Nanobody variants against a Streptomyces peptidoglycan binding-like domain protein

Target sequence: MTYRSHLAAVLTTVALVGGTLATAGPAQAAPNVPNISKGSGNRAGVLCVQRGVNNWAQRTGQGRPLVEDKLFGSKTEAWVKKFQRASRLSVDGIVGKNTGNSILDNLTNDGTWRSACYGYIPSTRR

Starting nanobody (VHH): QVQLVESGGGSVQAGGSLRLSCAASGSLPSNYNIGWFRQAPGKEREGVAALNAFLGVEYYADSVKGRFTVSLDNAKNTVYLQMNSLKPEDTALYYCAADLRGRSLEEFLAGPDYWGQGTQVTVSA

Structure prediction before any mutation:
């Protein structure tokens, strides 16, 4: 009897069981995108990373070094590391939420690109 | 608001082909998702094939890979489903669906915002 009070009573049922919480909060507002790195199958995310890095490179006088081919290979990894270094991020070639935030920031003035990319890039942005 | 009108359904023998069309009318952003779902009798509706109009990325259910091709004519805002090598298990009511909120293709597949009325595809043995 009392063992189920955690589950059913008091609306503290939030935590207990395998039910999905209706108010998932930040997960509903921000996409839950896995990290993107060399060999990623997230073709849209890779395209968005390449575009964001190219925009940053162009703005900083380095041209547009990446072919936006949706393939996260060695050249994309190398330029992600350059981007991370310039952005004072961890230089690991892995696009997690912090690097993803900076990628989206470099898509902000690029027409529809930021909004199109938002759901494919790990980030804490809204 | 968008309206979706399917066409091209019908009856064919196993091994045959059909091409479905879905014309989208109304106000469409440059970034939207559009695609095809199906529901066979006694089964839940499932995503079949879809694409993001801006990024050009596509999805196919495992059961249709290699046989079905989704494509979009941006000038006509019309999505097509080319269905080849049809099997009796492809028999279903096929729905066009869309999402205009700029969500990911995965989020679209989990719950589209807009639905067409459906077109019947029947594949006889």
């Amino acid at each position: 009897m009392t063992y189920r009070s955690h589950l059913a009573a008091v609306l503290t049922t939030v935590a207990l069981v395998g039910g999905t919480l209706a108010t998932a909060g930040p997960a509903q507002a921000a996409p839950n995108v896995p990290n993107i790195s060399k060999g990623s199958g997230n073709r849209a995310g890779v395209l968005c990373v390449q575009r964001g890095v190219n925009n940053w490179a162009q703005r900083t006088g380095q041209g547009r070094p990446l072919v936006e081919d949706k393939l996260f290979g060695s050249k994309t990894e190398a330029w992600v590391k350059k981007f991370q270094r310039a952005s004072r991020l961890s230089v690991d070639g892995i696009v997690g939420k912090n690097t993803g935030n900076s990628i989206l920031d470099n898509l902000t003035n690029d027409g529809t690109w930021r909004s199109a990319c938002y759901g494919y890039i790990p980030s804490t942005r809204r | 608001q968008v309206q979706l009108v399917e066409s091209g359904g019908g009856s064919v023998q196993a091994g045959g082909s059909l091409r479905l069309s879905c014309a989208a009318s109304g106000s469409l952003p440059s970034n939207y998702n559009i695609g095809w779902f199906r529901q066979a009798p006694g089964k839940e509706r499932e995503g079949v094939a879809a694409l993001n109009a801006f990024l050009g990325v596509e999805y196919y259910a495992d059961s249709v890979k290699g046989r079905f091709t989704v494509s979009l004519d941006n000038a006509k805002n019309t999505v097509y489903l080319q269905m080849n090598s049809l099997k009796p298990e492809d028999t279903a009511l096929y729905y066009c669906a869309a999402d205009l909120r700029g969500r990911s293709l995965e989020e679209f597949l989990a719950g589209p915002d807009y639905w067409g009325q459906g077109t019947q595809v029947t594949v006889s043995a």

The site is mostly helical. In the starting design, binder S30 and N31 in CDR1 meet target T112 and A116. Binder F54, L55 and V57 in CDR2 cover target A44, T112, W113, A116 and Y120, while binder S104 and L105 in CDR3 reach target G119 and Y120. Numbering is sequential along each chain, not by an antibody scheme. All structures and binding outcomes here are computed, not measured.

Variant 1. S30G/N31H changes CDR1, where S30 hydrogen-bonds to target T112 and N31 rests against target A116. Predicted binding resembles that of the starting design, which is kept. The binder shifts and G30 only grazes T112, but H31 contacts target T112, S115 and A116, hydrogen-bonding to S115 and the A116 backbone. The histidine's gains may offset the lost serine bond.

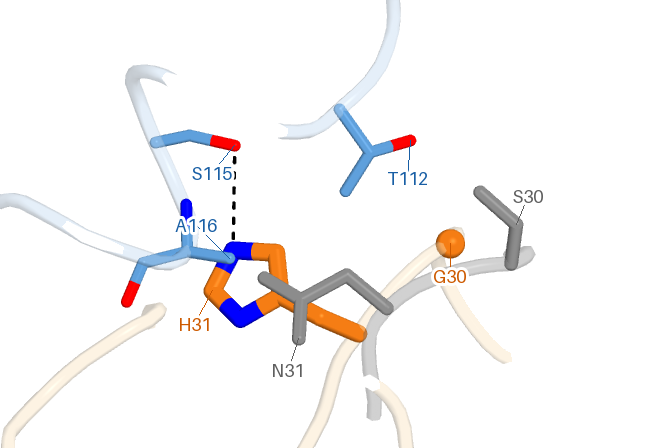
N31H and S30G beside target T112, S115 and A116, with old side chains gray, new ones orange and target residues blue. The close-ups each come from a single predicted structure, whose polar contacts are dashed; the text counts only contacts that most of the models share.

Variant 2. F54Y/G102A alters CDR2 F54, which lies against target T112, W113 and A116, and CDR3 G102, which brushes target S115. Modelled binding comes out far weaker than for the starting design. No reliable placement is found. A hydroxyl may suit the largely nonpolar patch poorly, or the loop may need glycine's flexibility; the two are not separated.

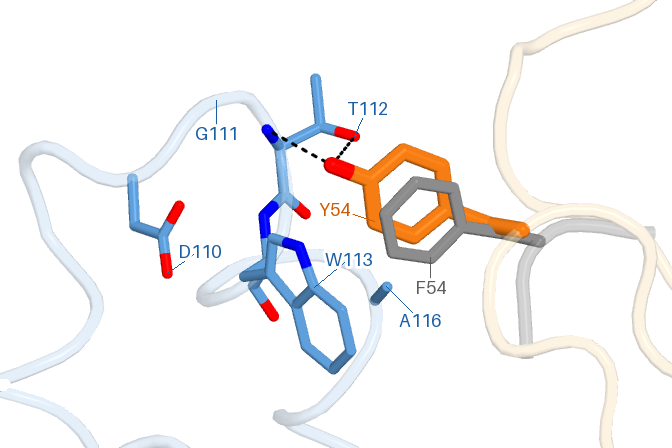
F54Y with target D110, G111, T112, W113 and A116.

Variant 3. L105S replaces a CDR3 leucine whose backbone hydrogen-bonds to target Y120. Predicted affinity increases, and this becomes the best design so far. In an adjusted pose, S105 keeps the backbone bond and adds another hydrogen bond to Y120. The small polar side chain probably engages the tyrosine in a way leucine cannot.

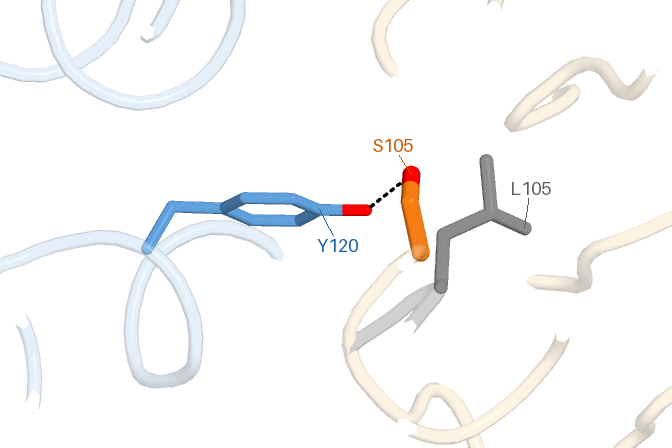
L105S next to target Y120.

Variant 4. S105F/E106Q/A110R changes CDR3, where S105 hydrogen-bonds to target Y120, and E106 and A110 lightly touch target Y3 and S5, respectively. The combination is expected to raise affinity, and all three mutations are carried forward. The binder repositions, with F105 trading the hydrogen bonds for packing against Y120, Q106 settling against target L7, and R110 just reaching L7. Aromatic contact and the loss of a charge beside leucine are plausible gains, but this variant cannot divide the credit.

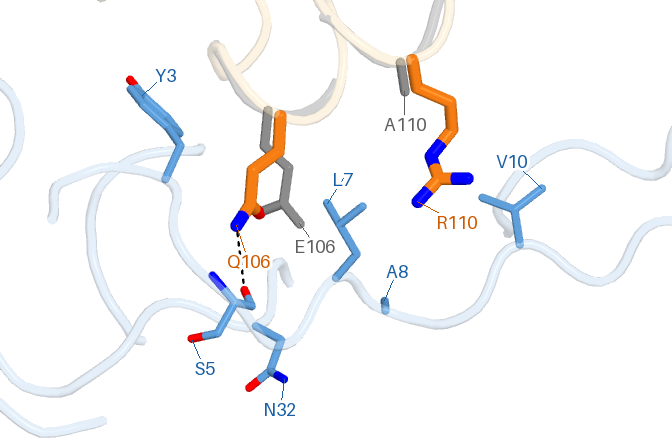
A110R and E106Q near target Y3, S5, L7, A8, V10 and N32, with the old binder laid onto the new pose.

Variant 5. S30A/L55F/V57R replaces the serine bonded to target T112 and two CDR2 residues. L55 sits among target L47, W113, A116 and Y120, and V57 meets target R43, A44 and K70. With these mutations in place, the modelled binder appears to fall far short of the best design so far. Its position on the target is uncertain. Phenylalanine may crowd the leucine's space, and arginine may be repelled by R43 and K70.

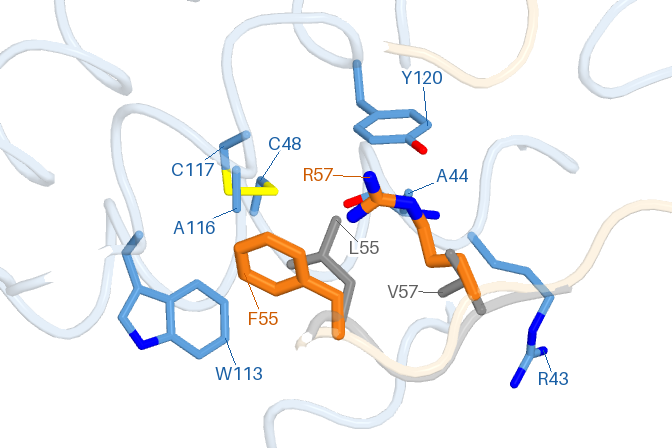
L55F and V57R laid onto the earlier design's pose, with target R43, A44, C48, W113, A116, C117 and Y120.

Variant 6. S104D puts an acid in CDR3 where serine lies against target G119. The mutation is predicted to destabilize the complex and is dropped. D104 contacts both G119 and target Y120 as the binder moves. Neither offers a positive charge, so the carboxylate may lose water without compensation.

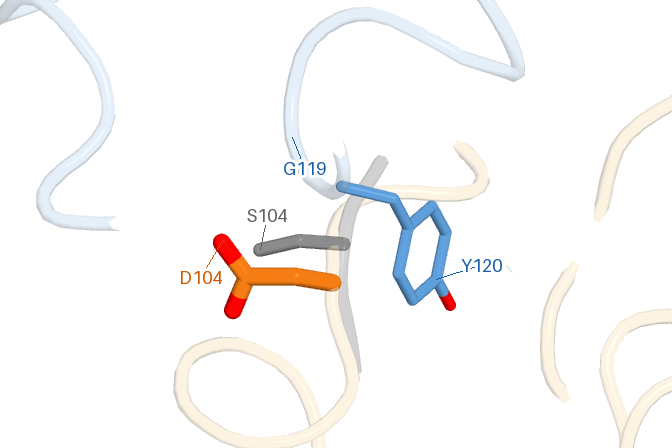
S104D beside target G119 and Y120.

Variant 7. N31W enlarges the CDR1 residue resting on target A116. Predicted binding trails that of the best design so far by a wide margin. W31 spreads over target T112, S115 and A116. In the altered pose, binder N33 gains a hydrogen bond to target Y120, binder L55 reaches target A44, and binder G102 forms a backbone-to-backbone bond with target G119. These gains do not explain the result, though tryptophan does lack the hydrogen bonds that histidine made here.

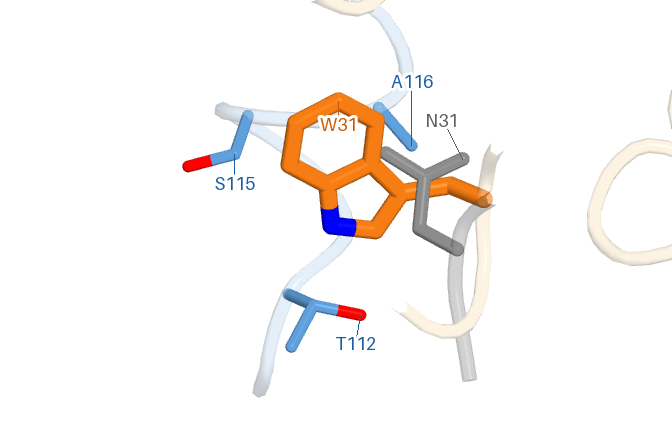
N31W with target T112, S115 and A116.

Variant 8. L55P/F105Y changes the CDR2 leucine among target L47, W113, A116 and Y120, and the CDR3 phenylalanine against Y120. Computed binding comes out much weaker than for the best design so far. The model cannot place the binder with confidence. Proline could distort CDR2 and leave the hydrophobic patch underfilled, although the added hydroxyl at 105 may also contribute.

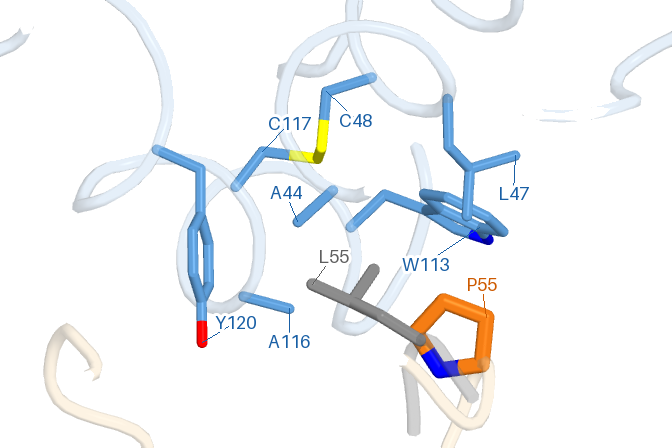
L55P laid onto the earlier design's pose, with target A44, L47, C48, W113, A116, C117 and Y120.

Variant 9. F105L returns the CDR3 ring against target Y120 to the original leucine, keeping binder Q106 and R110. Predicted affinity decreases sharply relative to the best design so far. The binder shifts, and L105 recovers its backbone hydrogen bond to Y120 but loses the packing. This isolates the value of F105 and suggests that hydrophobicity alone is not enough. Leucine has now trailed both serine, which can hydrogen-bond to the tyrosine, and phenylalanine, which offers it a ring.

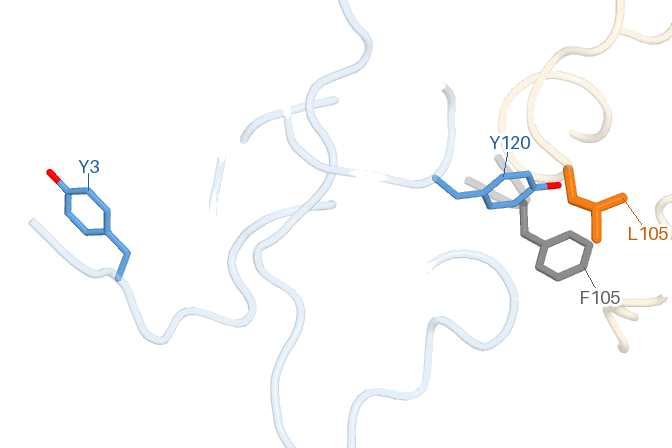
F105L near target Y3 and Y120.

Variant 10. S30D/L55S/Y59D replaces the serine bonded to target T112, the leucine in the patch around target W113, and a CDR2 tyrosine with no steady target contact. The set is expected to lower affinity greatly. No dependable complex emerges. Shrinking L55 to a polar serine probably gives up hydrophobic burial, but the new acids could share the blame.

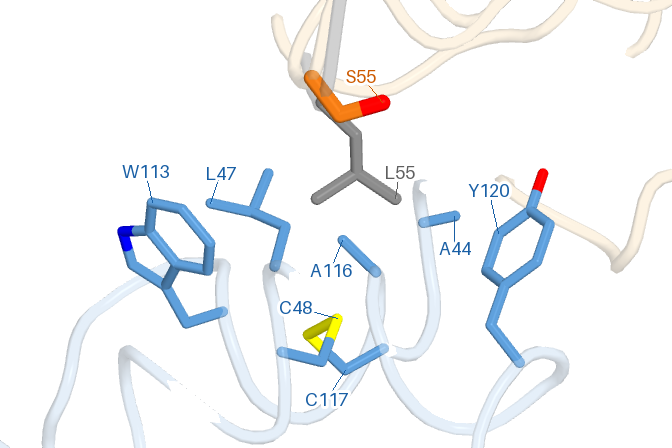
L55S laid onto the earlier design's pose, with target A44, L47, C48, W113, A116, C117 and Y120.

Variant 11. R103W swaps a CDR3 arginine that only skims target Y120. With it in place, the binder is predicted to underperform the best design so far. The pose changes and W103 hydrogen-bonds to Y120 through its backbone, which requires no indole. The contacts leave the decline unexplained.

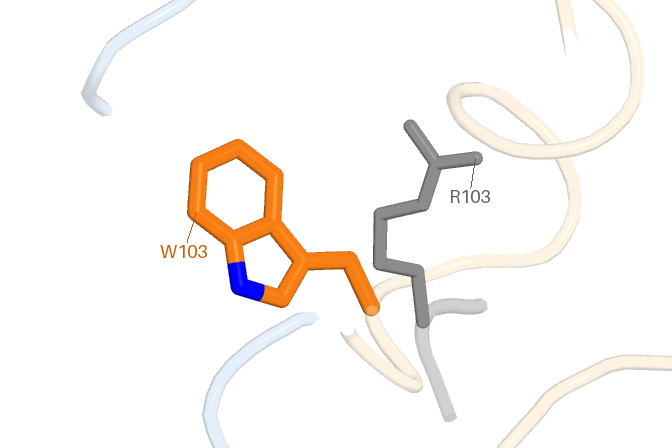
R103W, with no target residue close enough to be drawn.

Variant 12. S30Y replaces the CDR1 serine that hydrogen-bonds to target T112. The computed outcome is a strongly destabilized complex. The binder is displaced, and Y30 makes only glancing contact with T112. The lost bond may not be the whole cause, since glycine was tolerated here alongside H31; the rigid ring may also fit poorly.

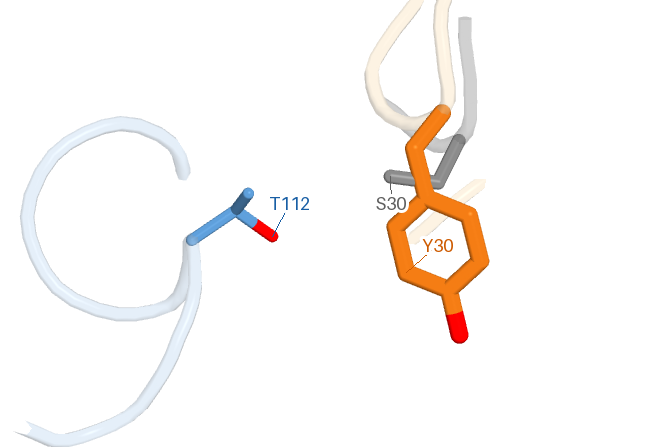
S30Y beside target T112.

Variant 13. N52I/F54Y/Q106I alters CDR2 N52, which grazes target Y120, CDR2 F54 on target T112, W113 and A116, and CDR3 Q106 against target L7. Predicted binding falls far behind that of the best design so far. The binder has no trustworthy placement. Both variants containing F54Y end this way, which casts suspicion on the hydroxyl without isolating it.

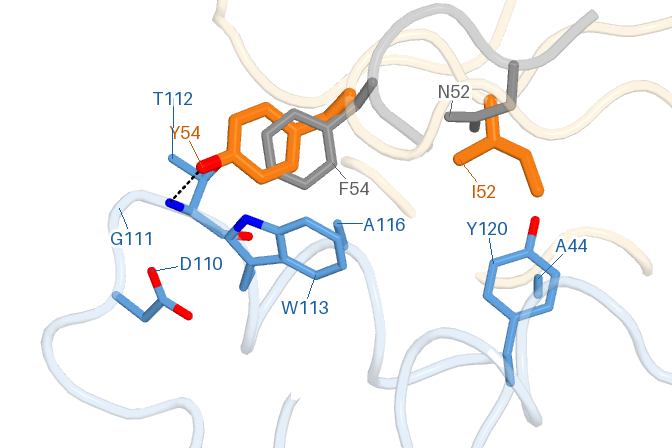
F54Y and N52I with target A44, D110, G111, T112, W113, A116 and Y120.

Variant 14. I34L/F105L/Q106E changes a CDR1 isoleucine with no steady target contact, and reverts the CDR3 residues against target Y120 and L7. Modelled binding comes out far weaker than for the best design so far. In the shifted complex, L105 holds Y120 by a backbone hydrogen bond, and neither L34 nor E106 steadily touches the target. F105L alone caused a large predicted loss, so the cost of the other mutations is unclear.

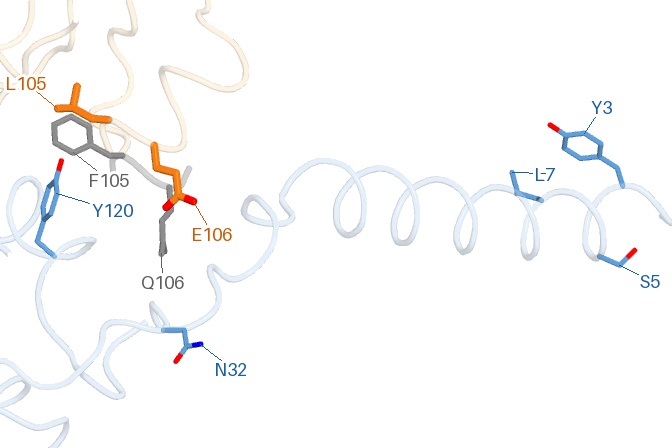
Q106E and F105L near target Y3, S5, L7, N32 and Y120.

Variant 15. F54M puts a flexible chain in place of the CDR2 ring spanning target T112, W113 and A116. Predicted affinity drops steeply relative to the best design so far. M54 retains only W113. As the binder moves, its N31 leaves target A116, its L55 leaves target L47, and its V57 exchanges target R43 for Y120. The flat, rigid ring seems to hold the neighbouring contacts in register.

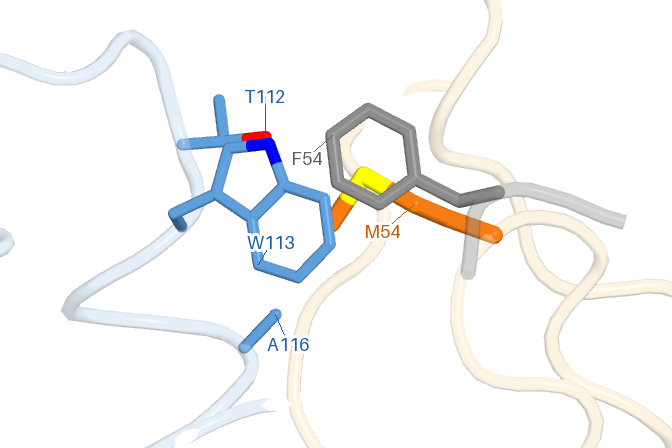
F54M with target T112, W113 and A116.

Variant 16. I34M/F105L/Q106E tries methionine at the noncontacting CDR1 position, again replacing the CDR3 residues against target Y120 and L7. It is expected to lower affinity substantially. The pose moves, M34 and E106 make no lasting target contact, and L105 forms its backbone bond to Y120. Neither replacement at position 34 appears to make up for the CDR3 reversions.

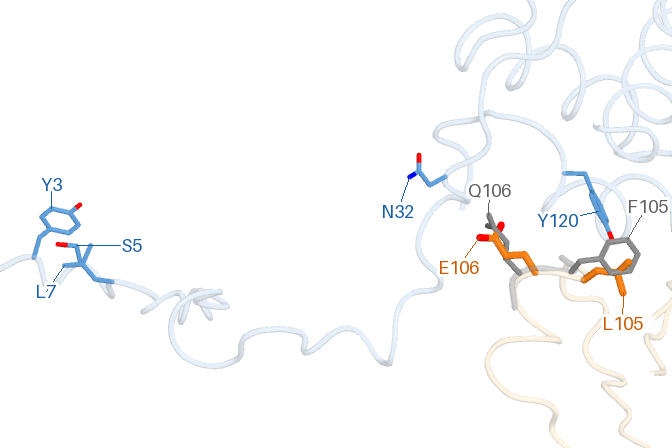
Q106E and F105L with target Y3, S5, L7, N32 and Y120.

Variant 17. S30R/Y59L replaces the CDR1 serine bonded to target T112 and the CDR2 tyrosine that has no steady target contact. With both in place, the binder is predicted to outbind the best design so far, and both are kept. In the new pose R30 only brushes T112, while L59 lies against target Y3. That hydrophobic contact is a plausible source of the gain, though neither mutation is tested alone. The serine's hydrogen bond appears dispensable in this setting.

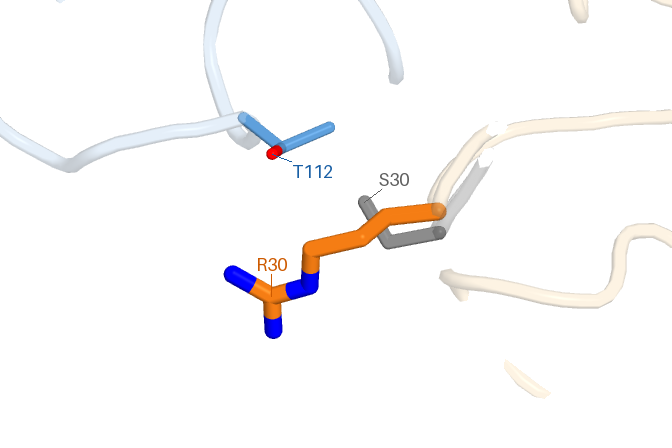
S30R beside target T112.

Variant 17 is the best design overall, with a confidently modelled interface and far stronger predicted binding than the start. It carries S30R/Y59L/L105F/E106Q/A110R.

Final sequence: QVQLVESGGGSVQAGGSLRLSCAASGSLPRNYNIGWFRQAPGKEREGVAALNAFLGVELYADSVKGRFTVSLDNAKNTVYLQMNSLKPEDTALYYCAADLRGRSFQEFLRGPDYWGQGTQVTVSA

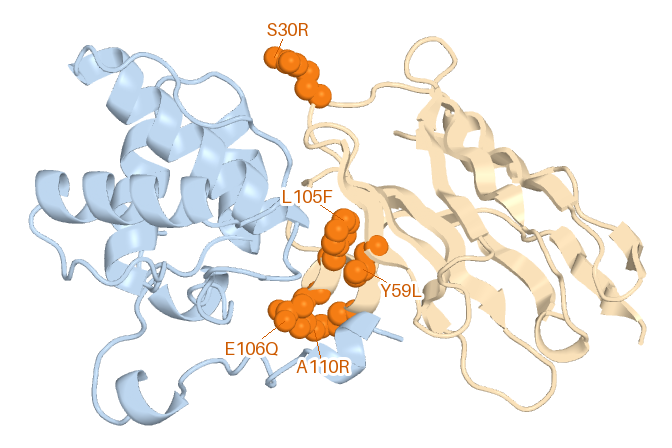
The whole final complex, with the target pale blue, the binder pale orange and side chains that differ from the start as orange spheres.

The predictions favor a hydrophobic CDR2 core, with binder F54 over target T112, W113 and A116, and binder L55 among target L47, C48, W113, A116 and Y120. Beside it, binder V57 meets target R43, A44 and K70, and binder E58 forms a salt bridge with R43, although position 58 is never varied.

The target's tyrosines support the rest. Binder F105 contacts both Y3 and Y120, binder L59 and Q106 lie against Y3, and binder N33 and the backbone of R103 hydrogen-bond to Y120. The models favor an aromatic ring at 105, a small neutral residue at 104 against target G119, and a modest polar one at 31 against target A116. Binder position 30 can take glycine or arginine, at least with the accompanying mutations.

The predictions argue directly against binder Y30, W31, M54, W103, D104 and L105. Tyrosine at 54, replacements of L55 and arginine at 57 are also suspect, though seen only in combinations. Extra contacts alone are a poor guide: the favored designs preserve the CDR2 core and give the target's tyrosines well-matched partners.